Minibinder design against a hydroxymyristoyl-ACP dehydratase

This site on the hydroxymyristoyl-ACP dehydratase of a Myxococcales bacterium mixes aliphatic and aromatic side chains with arginines and exposed backbone. A binder has to cover the oily surface without leaving the polar groups short of partners. All structures here are models, and any gain, loss or lack of change in binding is calculated, not measured.

Target sequence: MSAPLRRDFPTGAPRRERDDDRERVTVAVEVPADMLYFSGHFPGYPILPGVAQLVPLVVGQIRGAWADLERPRRLSRLKFRQPIFPGAQLELQLERRGDAARVQFRLLRDGRTCSEGAVDYTPAAA

Starting binder: MEIDLEGNFTELLAGIMRAEIRVYEEYAEREVPEKRGERRAYIRRYAEDEGEFLEEFAEILREELRGRRR

The 70-residue binder has a short N-terminal strand and three helices. Each variant is made from, and compared with, the best design so far, called the reference. Swaps are always in the binder.

Variant 1. With E2D in the strand and V23D in helix 1, the design is predicted to bind far worse. E2 had rested on target S76, and V23 on target F80, R81 and Q82. Neither aspartate finds a steady partner, and the binder shifts. Lost packing is a plausible cause, though the swaps cannot be judged separately.

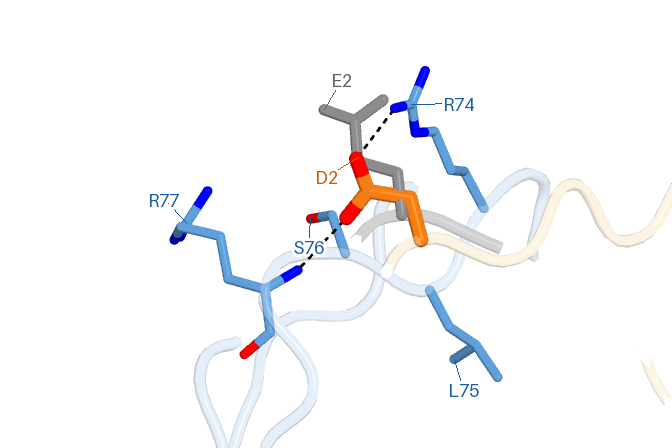
E2D near target R74, L75, S76 and R77, with the old side chain gray, the new one orange and target residues blue. Only one of the repeated predictions is pictured each time, with dashes for its possible hydrogen bonds; the discussion ignores those that don't recur across predictions.

Variant 2. Y46F, F57A and E63D leave predicted binding about the same, and the reference stays. In helix 2, F46 keeps target F42 but loses H41. In helix 3, A57 gives up a patch of target L36, Y37, V51 and A52, and D63 drops the salt bridge to target R7. New packing by binder F53 and L61 may compensate.

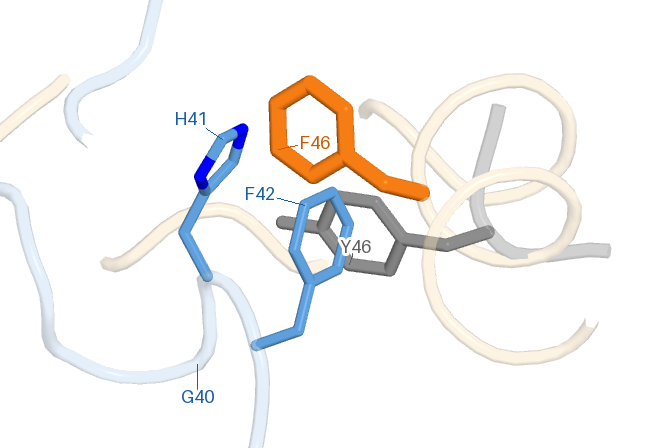
Y46F beside target G40, H41 and F42.

Variant 3. Combining E20Q, V23D and E56I makes little difference to predicted binding, so none is kept. Q20 preserves helix 1's hydrogen bond to the target G50 backbone and adds one to L48, while I56 still meets target L36. This time D23 forms a salt bridge with target K79 and a hydrogen bond to the F80 backbone. Aspartate here therefore seems tolerable when it finds partners.

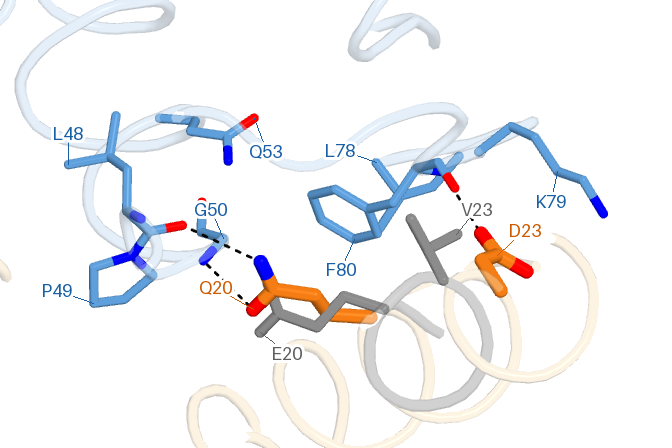
E20Q and V23D among target L48, G50, K79 and F80.

Variant 4. E20F alone is predicted to bind far worse. The glutamate had hydrogen-bonded to the backbone of target G50 and lain against F80. With phenylalanine, the binder cannot be placed reliably. A bulky ring with no hydrogen-bonding group probably suits this polar spot badly, whereas glutamine retained both the reach and the bond.

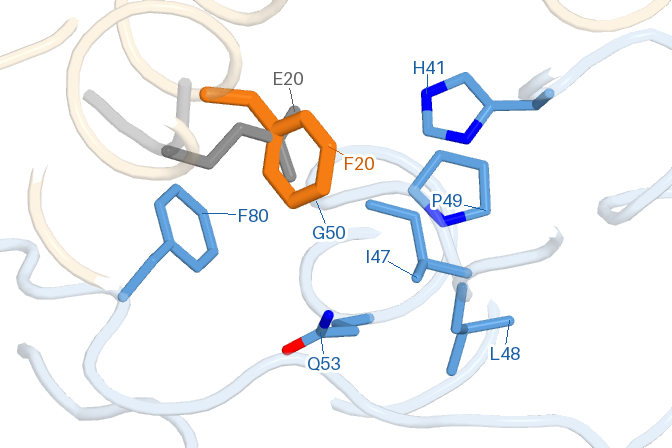
E20F in the region of target P49, G50 and F80.

Variant 5. The variant carrying E20D, E38Y and L54F is predicted to bind far worse. D20 still bonds to target G50 but leaves F80 for H41, F42 and P49. Y38 gains target F42, and binder position 54, in a loop, moves from target S39 to V55 and P56. The binder shifts, pulling I3, L13 and I16 off target L75, V51 and F80 respectively. The new contacts apparently do not repay that loss.

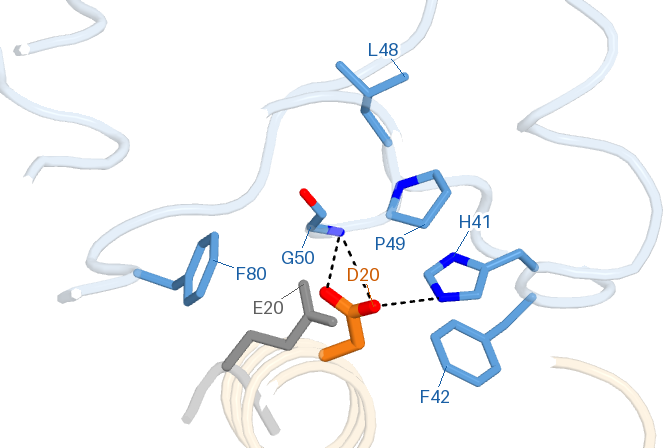
E20D with target H41, F42, P49, G50 and F80.

Variant 6. Together, Y24K, R39F and E64D are predicted to bind worse than the reference. K24 retains target F42 and I47 but loses P83, and F39 lies on target Y45 much as the arginine did. The shorter D64 in helix 3 keeps its backbone hydrogen bond with target R63 but not the salt bridge. Either loss could contribute.

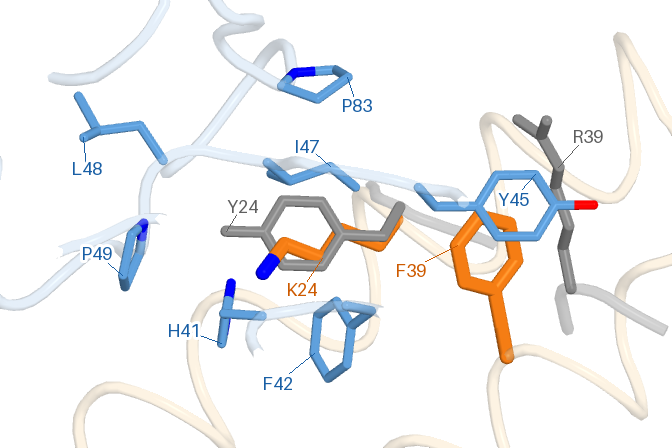
Y24K and R39F near target F42, Y45, I47 and P83.

Variant 7. E6M, L13A and I60E give a design predicted to bind worse. M6 stays on target R73, but A13 in helix 1 only grazes target V51, which the leucine had covered. E60 gains a salt bridge to target R7 while giving up isoleucine's packing on L36, Y37 and P56. An ion pair seems a poor exchange for this much nonpolar contact.

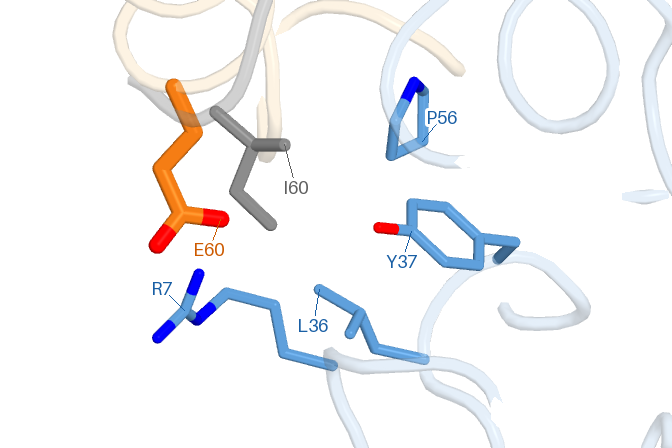
I60E facing target R7, L36, Y37 and P56.

Variant 8. With the loop swaps E6W and E52T, the binder is predicted to bind worse. Position 6 leaves target R73 to lie on R71 and hydrogen-bond to the P72 backbone. Position 52 has no lasting contact in either form. Nearby, binder M1 loses its backbone bond to target L78 and I3 loses its packing, so the large indole may be unsettling the strand.

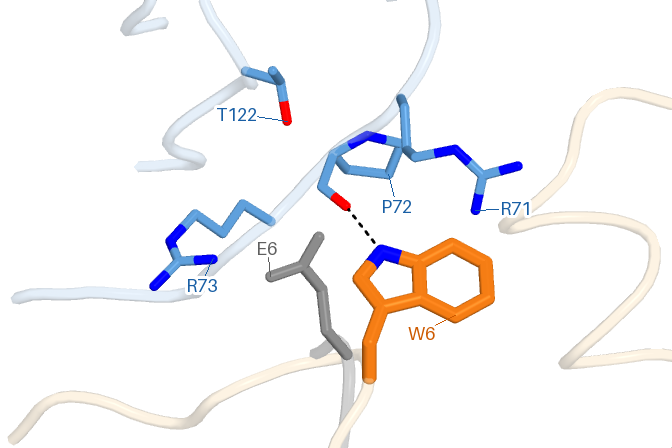
E6W alongside target R71, P72 and R73.

Variant 9. I43Q with R70K is predicted to bind far worse, and no trustworthy complex emerges. I43 in helix 2 had packed against target F42, whereas the terminal R70 had no steady contact. A polar amide replacing a hydrophobic side chain is the likelier culprit, though neither swap is tested alone.

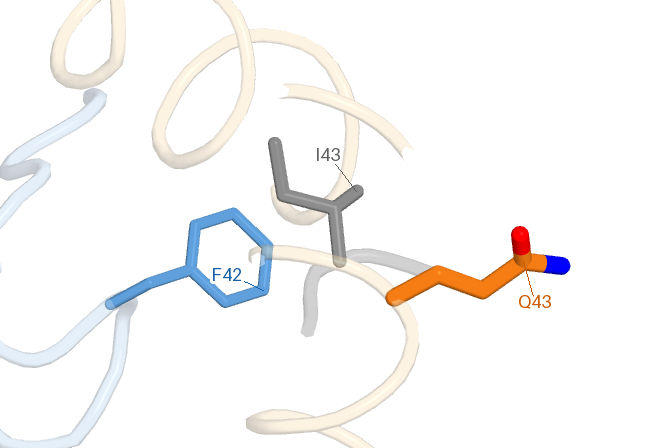
I43Q near target F42, with the variant laid onto the earlier design's pose.

Variant 10. V23P, R39L and Y42W together are predicted to bind better, and this becomes the reference. Binder Y42 had touched only target P43. W42 packs on target F42, Y45 and I47 and hydrogen-bonds to the backbone of H41 and Y45. L39 keeps target Y45 and adds P83, while P23 retains only target F80. An indole, with its broad face and NH donor, suits this aromatic loop, but the three swaps share the credit.

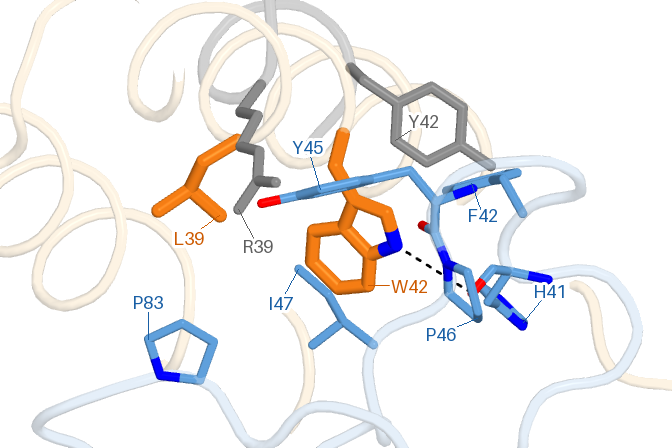
Y42W and R39L among target H41, F42, Y45, I47 and P83, with the old binder laid onto the new pose.

Variant 11. On its own, L65D in helix 3 is predicted to bind far worse. The leucine had packed on target V55, and the aspartate makes no stable contact. Farther away, binder W42 loses its bond to target H41. A carboxylate is costly to strip of water and probably cannot substitute for leucine on this nonpolar surface.

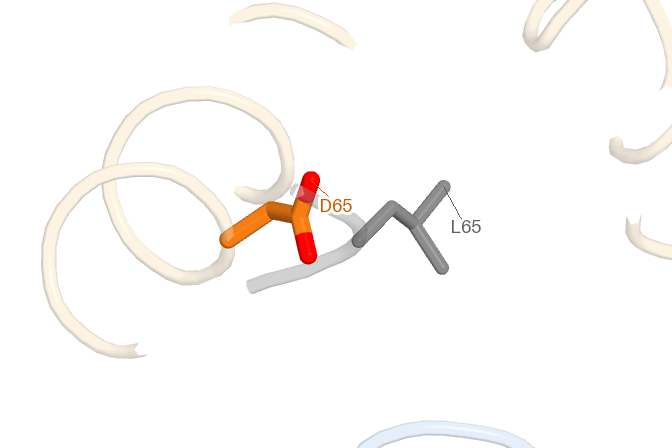
L65D, with the old binder laid onto the new pose and no target residue close enough to draw.

Variant 12. The single swap E38K in helix 2 is predicted to bind better and is carried forward. Glutamate and lysine both rest on target Y45, so the contacts do not explain the gain. Lysine's longer hydrocarbon stem or positive charge might suit the aromatic ring.

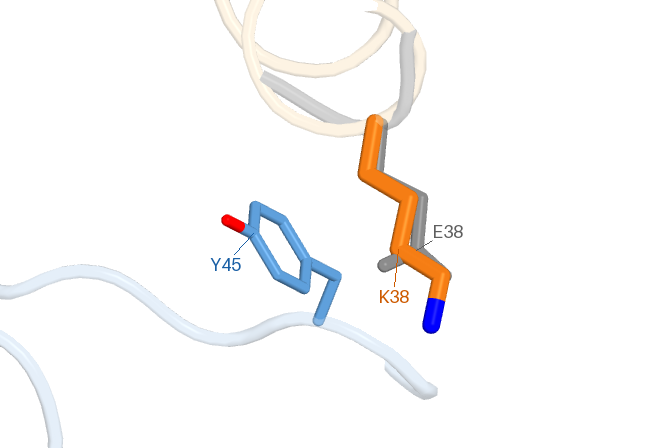
E38K next to target Y45.

Variant 13. With I3V, Y24M and F53G, the design is predicted to bind worse. V3 keeps its backbone bond and packing with target L75. In the reference, Y24 hydrogen-bonds to target Q53 and packs on Q82 and P83, but M24 lies on F42 and I47 instead. G53 forfeits the phenylalanine's contacts with target H41, P49 and V51. The two missing rings seem more important than the trimmed isoleucine.

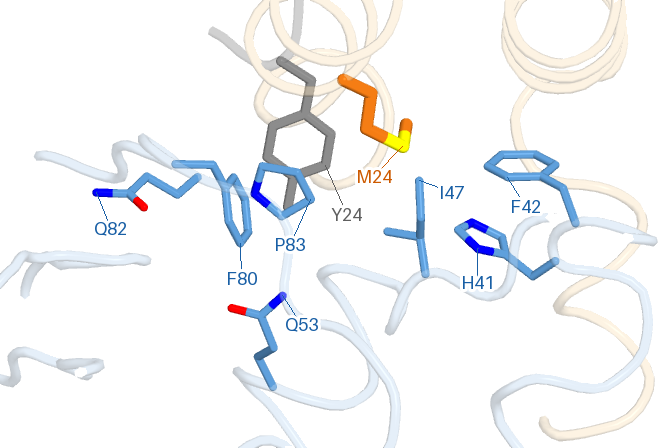
Y24M among target F42, I47, Q53, Q82 and P83.

Variant 14. L5Q, A19L and Y24F yield a variant predicted to bind far worse. L5 had packed along target P72 to L75 and paired with the R73 backbone, whereas Q5 engages only R71. The strand slips out of register, with binder M1 now bonding to target L75 and I3 to R73. L19 adds target L78, and F24 lacks the hydroxyl that reached target Q53. The slippage may well dominate.

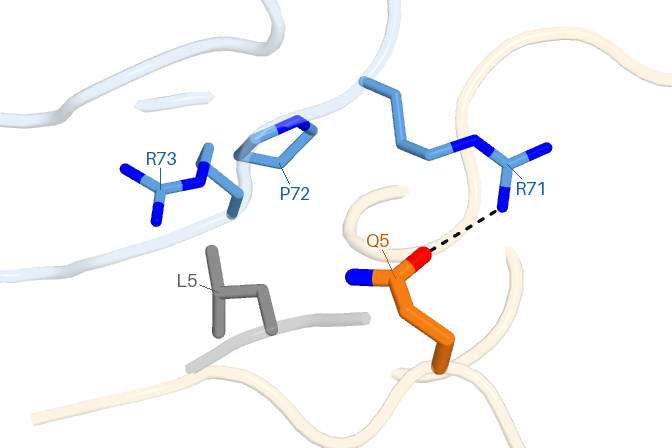
L5Q near target R71, P72 and R73, with the old binder laid onto the new pose.

Variant 15. The combination of E6T, Y27H and E56L is predicted to bind worse. T6 and L56 keep their respective target partners, R73 and L36. In helix 1, the smaller H27 holds target P83 but loses Q82, and elsewhere binder W42 comes off target Y45. These modest changes point to no clear cause.

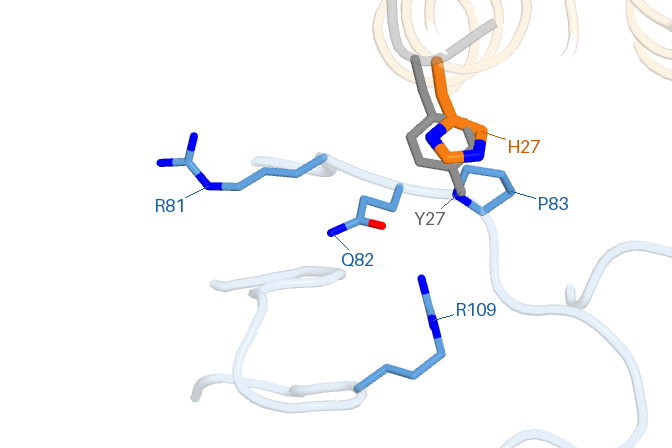
Y27H beside target R81, Q82 and P83.

Variant 16. With Y27S, Y46W and F57D, the binder is predicted to bind far worse. S27 trades target Q82 for a hydrogen bond to Y45, and W46 matches the tyrosine's contacts with target H41, F42 and P49. D57 keeps only target L36 from its hydrophobic patch. Alanine was tolerated here in variant 2, so the charge may matter more than the missing ring.

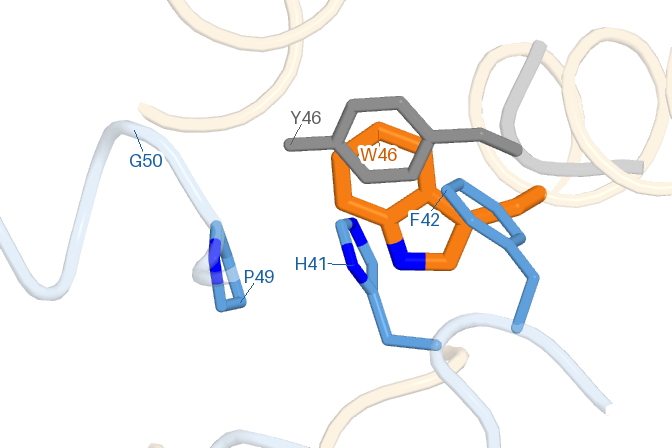
Y46W against target H41, F42 and P49.

Variant 17. M1I paired with L39R is predicted to bind far worse. I1 preserves the backbone bonds to target R77 and L78 and adds packing on L78. The restored R39 leaves target P83 for Y45, while binder K38 loses Y45 and W42 loses its bond to target H41. Arginine may crowd the rebuilt helix 2 face, although M1I cannot be ruled out.

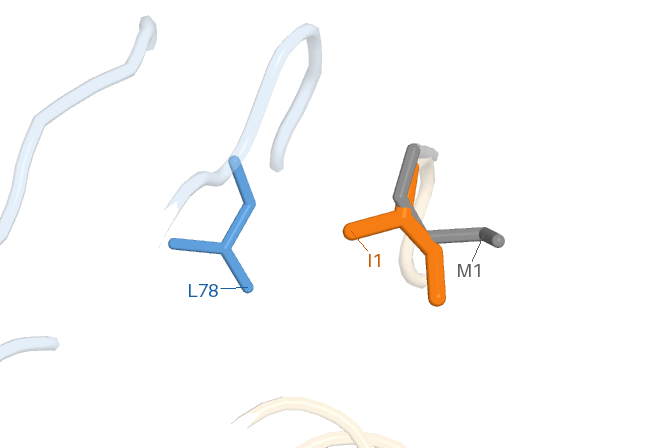
M1I next to target L78.

Variant 18. L54T with R69V is predicted to bind better and becomes the reference. Binder L54 had packed on target S39, and T54 only brushes L36 and S39. Position 69 has no steady contact before or after. In the loop holding T54, however, E50 now meets target F42 and E52 forms a backbone hydrogen bond with target G40. The smaller residue may let this loop settle against the target, though its effect is not isolated.

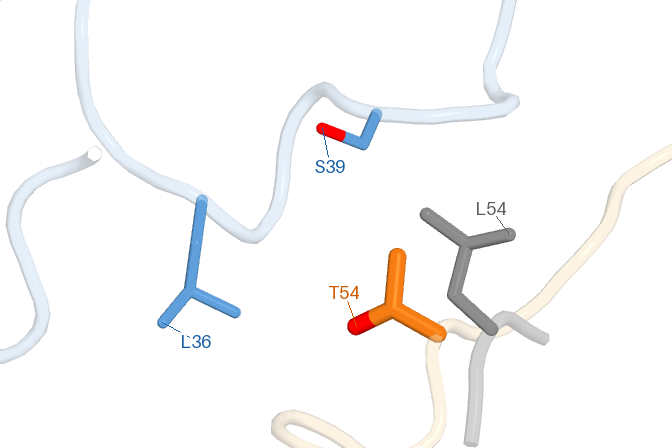
L54T close to target L36 and S39.

The best design overall is variant 18, which carries V23P, E38K, R39L, Y42W, L54T and R69V. It is predicted to bind far better than the starting binder, and its interface is modelled with confidence.

Final binder: MEIDLEGNFTELLAGIMRAEIRPYEEYAEREVPEKRGKLRAWIRRYAEDEGEFTEEFAEILREELRGRVR

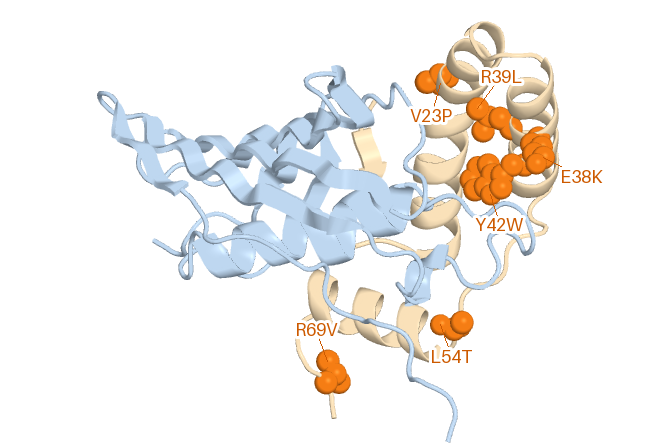
The whole final complex, with the target pale blue, the binder pale orange and side chains that differ from the start as orange spheres.

The predictions favor a binder whose residues 1 to 5 pair in register with the backbone of target R73 to L78, with nonpolar side chains at 3 and 5. In helix 1, they favor hydrophobic residues at 13 and 16 over target V51, and glutamate or glutamine at 20 to reach the G50 backbone. Tyrosines at 24 and 27 cover target Q82 and P83.

Against the target's aromatic loop, H41 to I47, the favored set is K38, L39, W42 and a hydrophobic residue at 43, supported by F53 and a small residue at 54. Helix 3 does best with nonpolar side chains at 57, 60, 61 and 65 over target L36, Y37, V51 and V55, and with glutamate at 64 to meet R63.

The clearest things to avoid, each tested alone, are phenylalanine at 20 and aspartate at 65. Combined swaps also argue against charge at 57 or 60, glutamine at 5 or 43, and arginine at 39. New contacts tend not to improve predicted binding when they come at the cost of strand pairing or hydrophobic cover.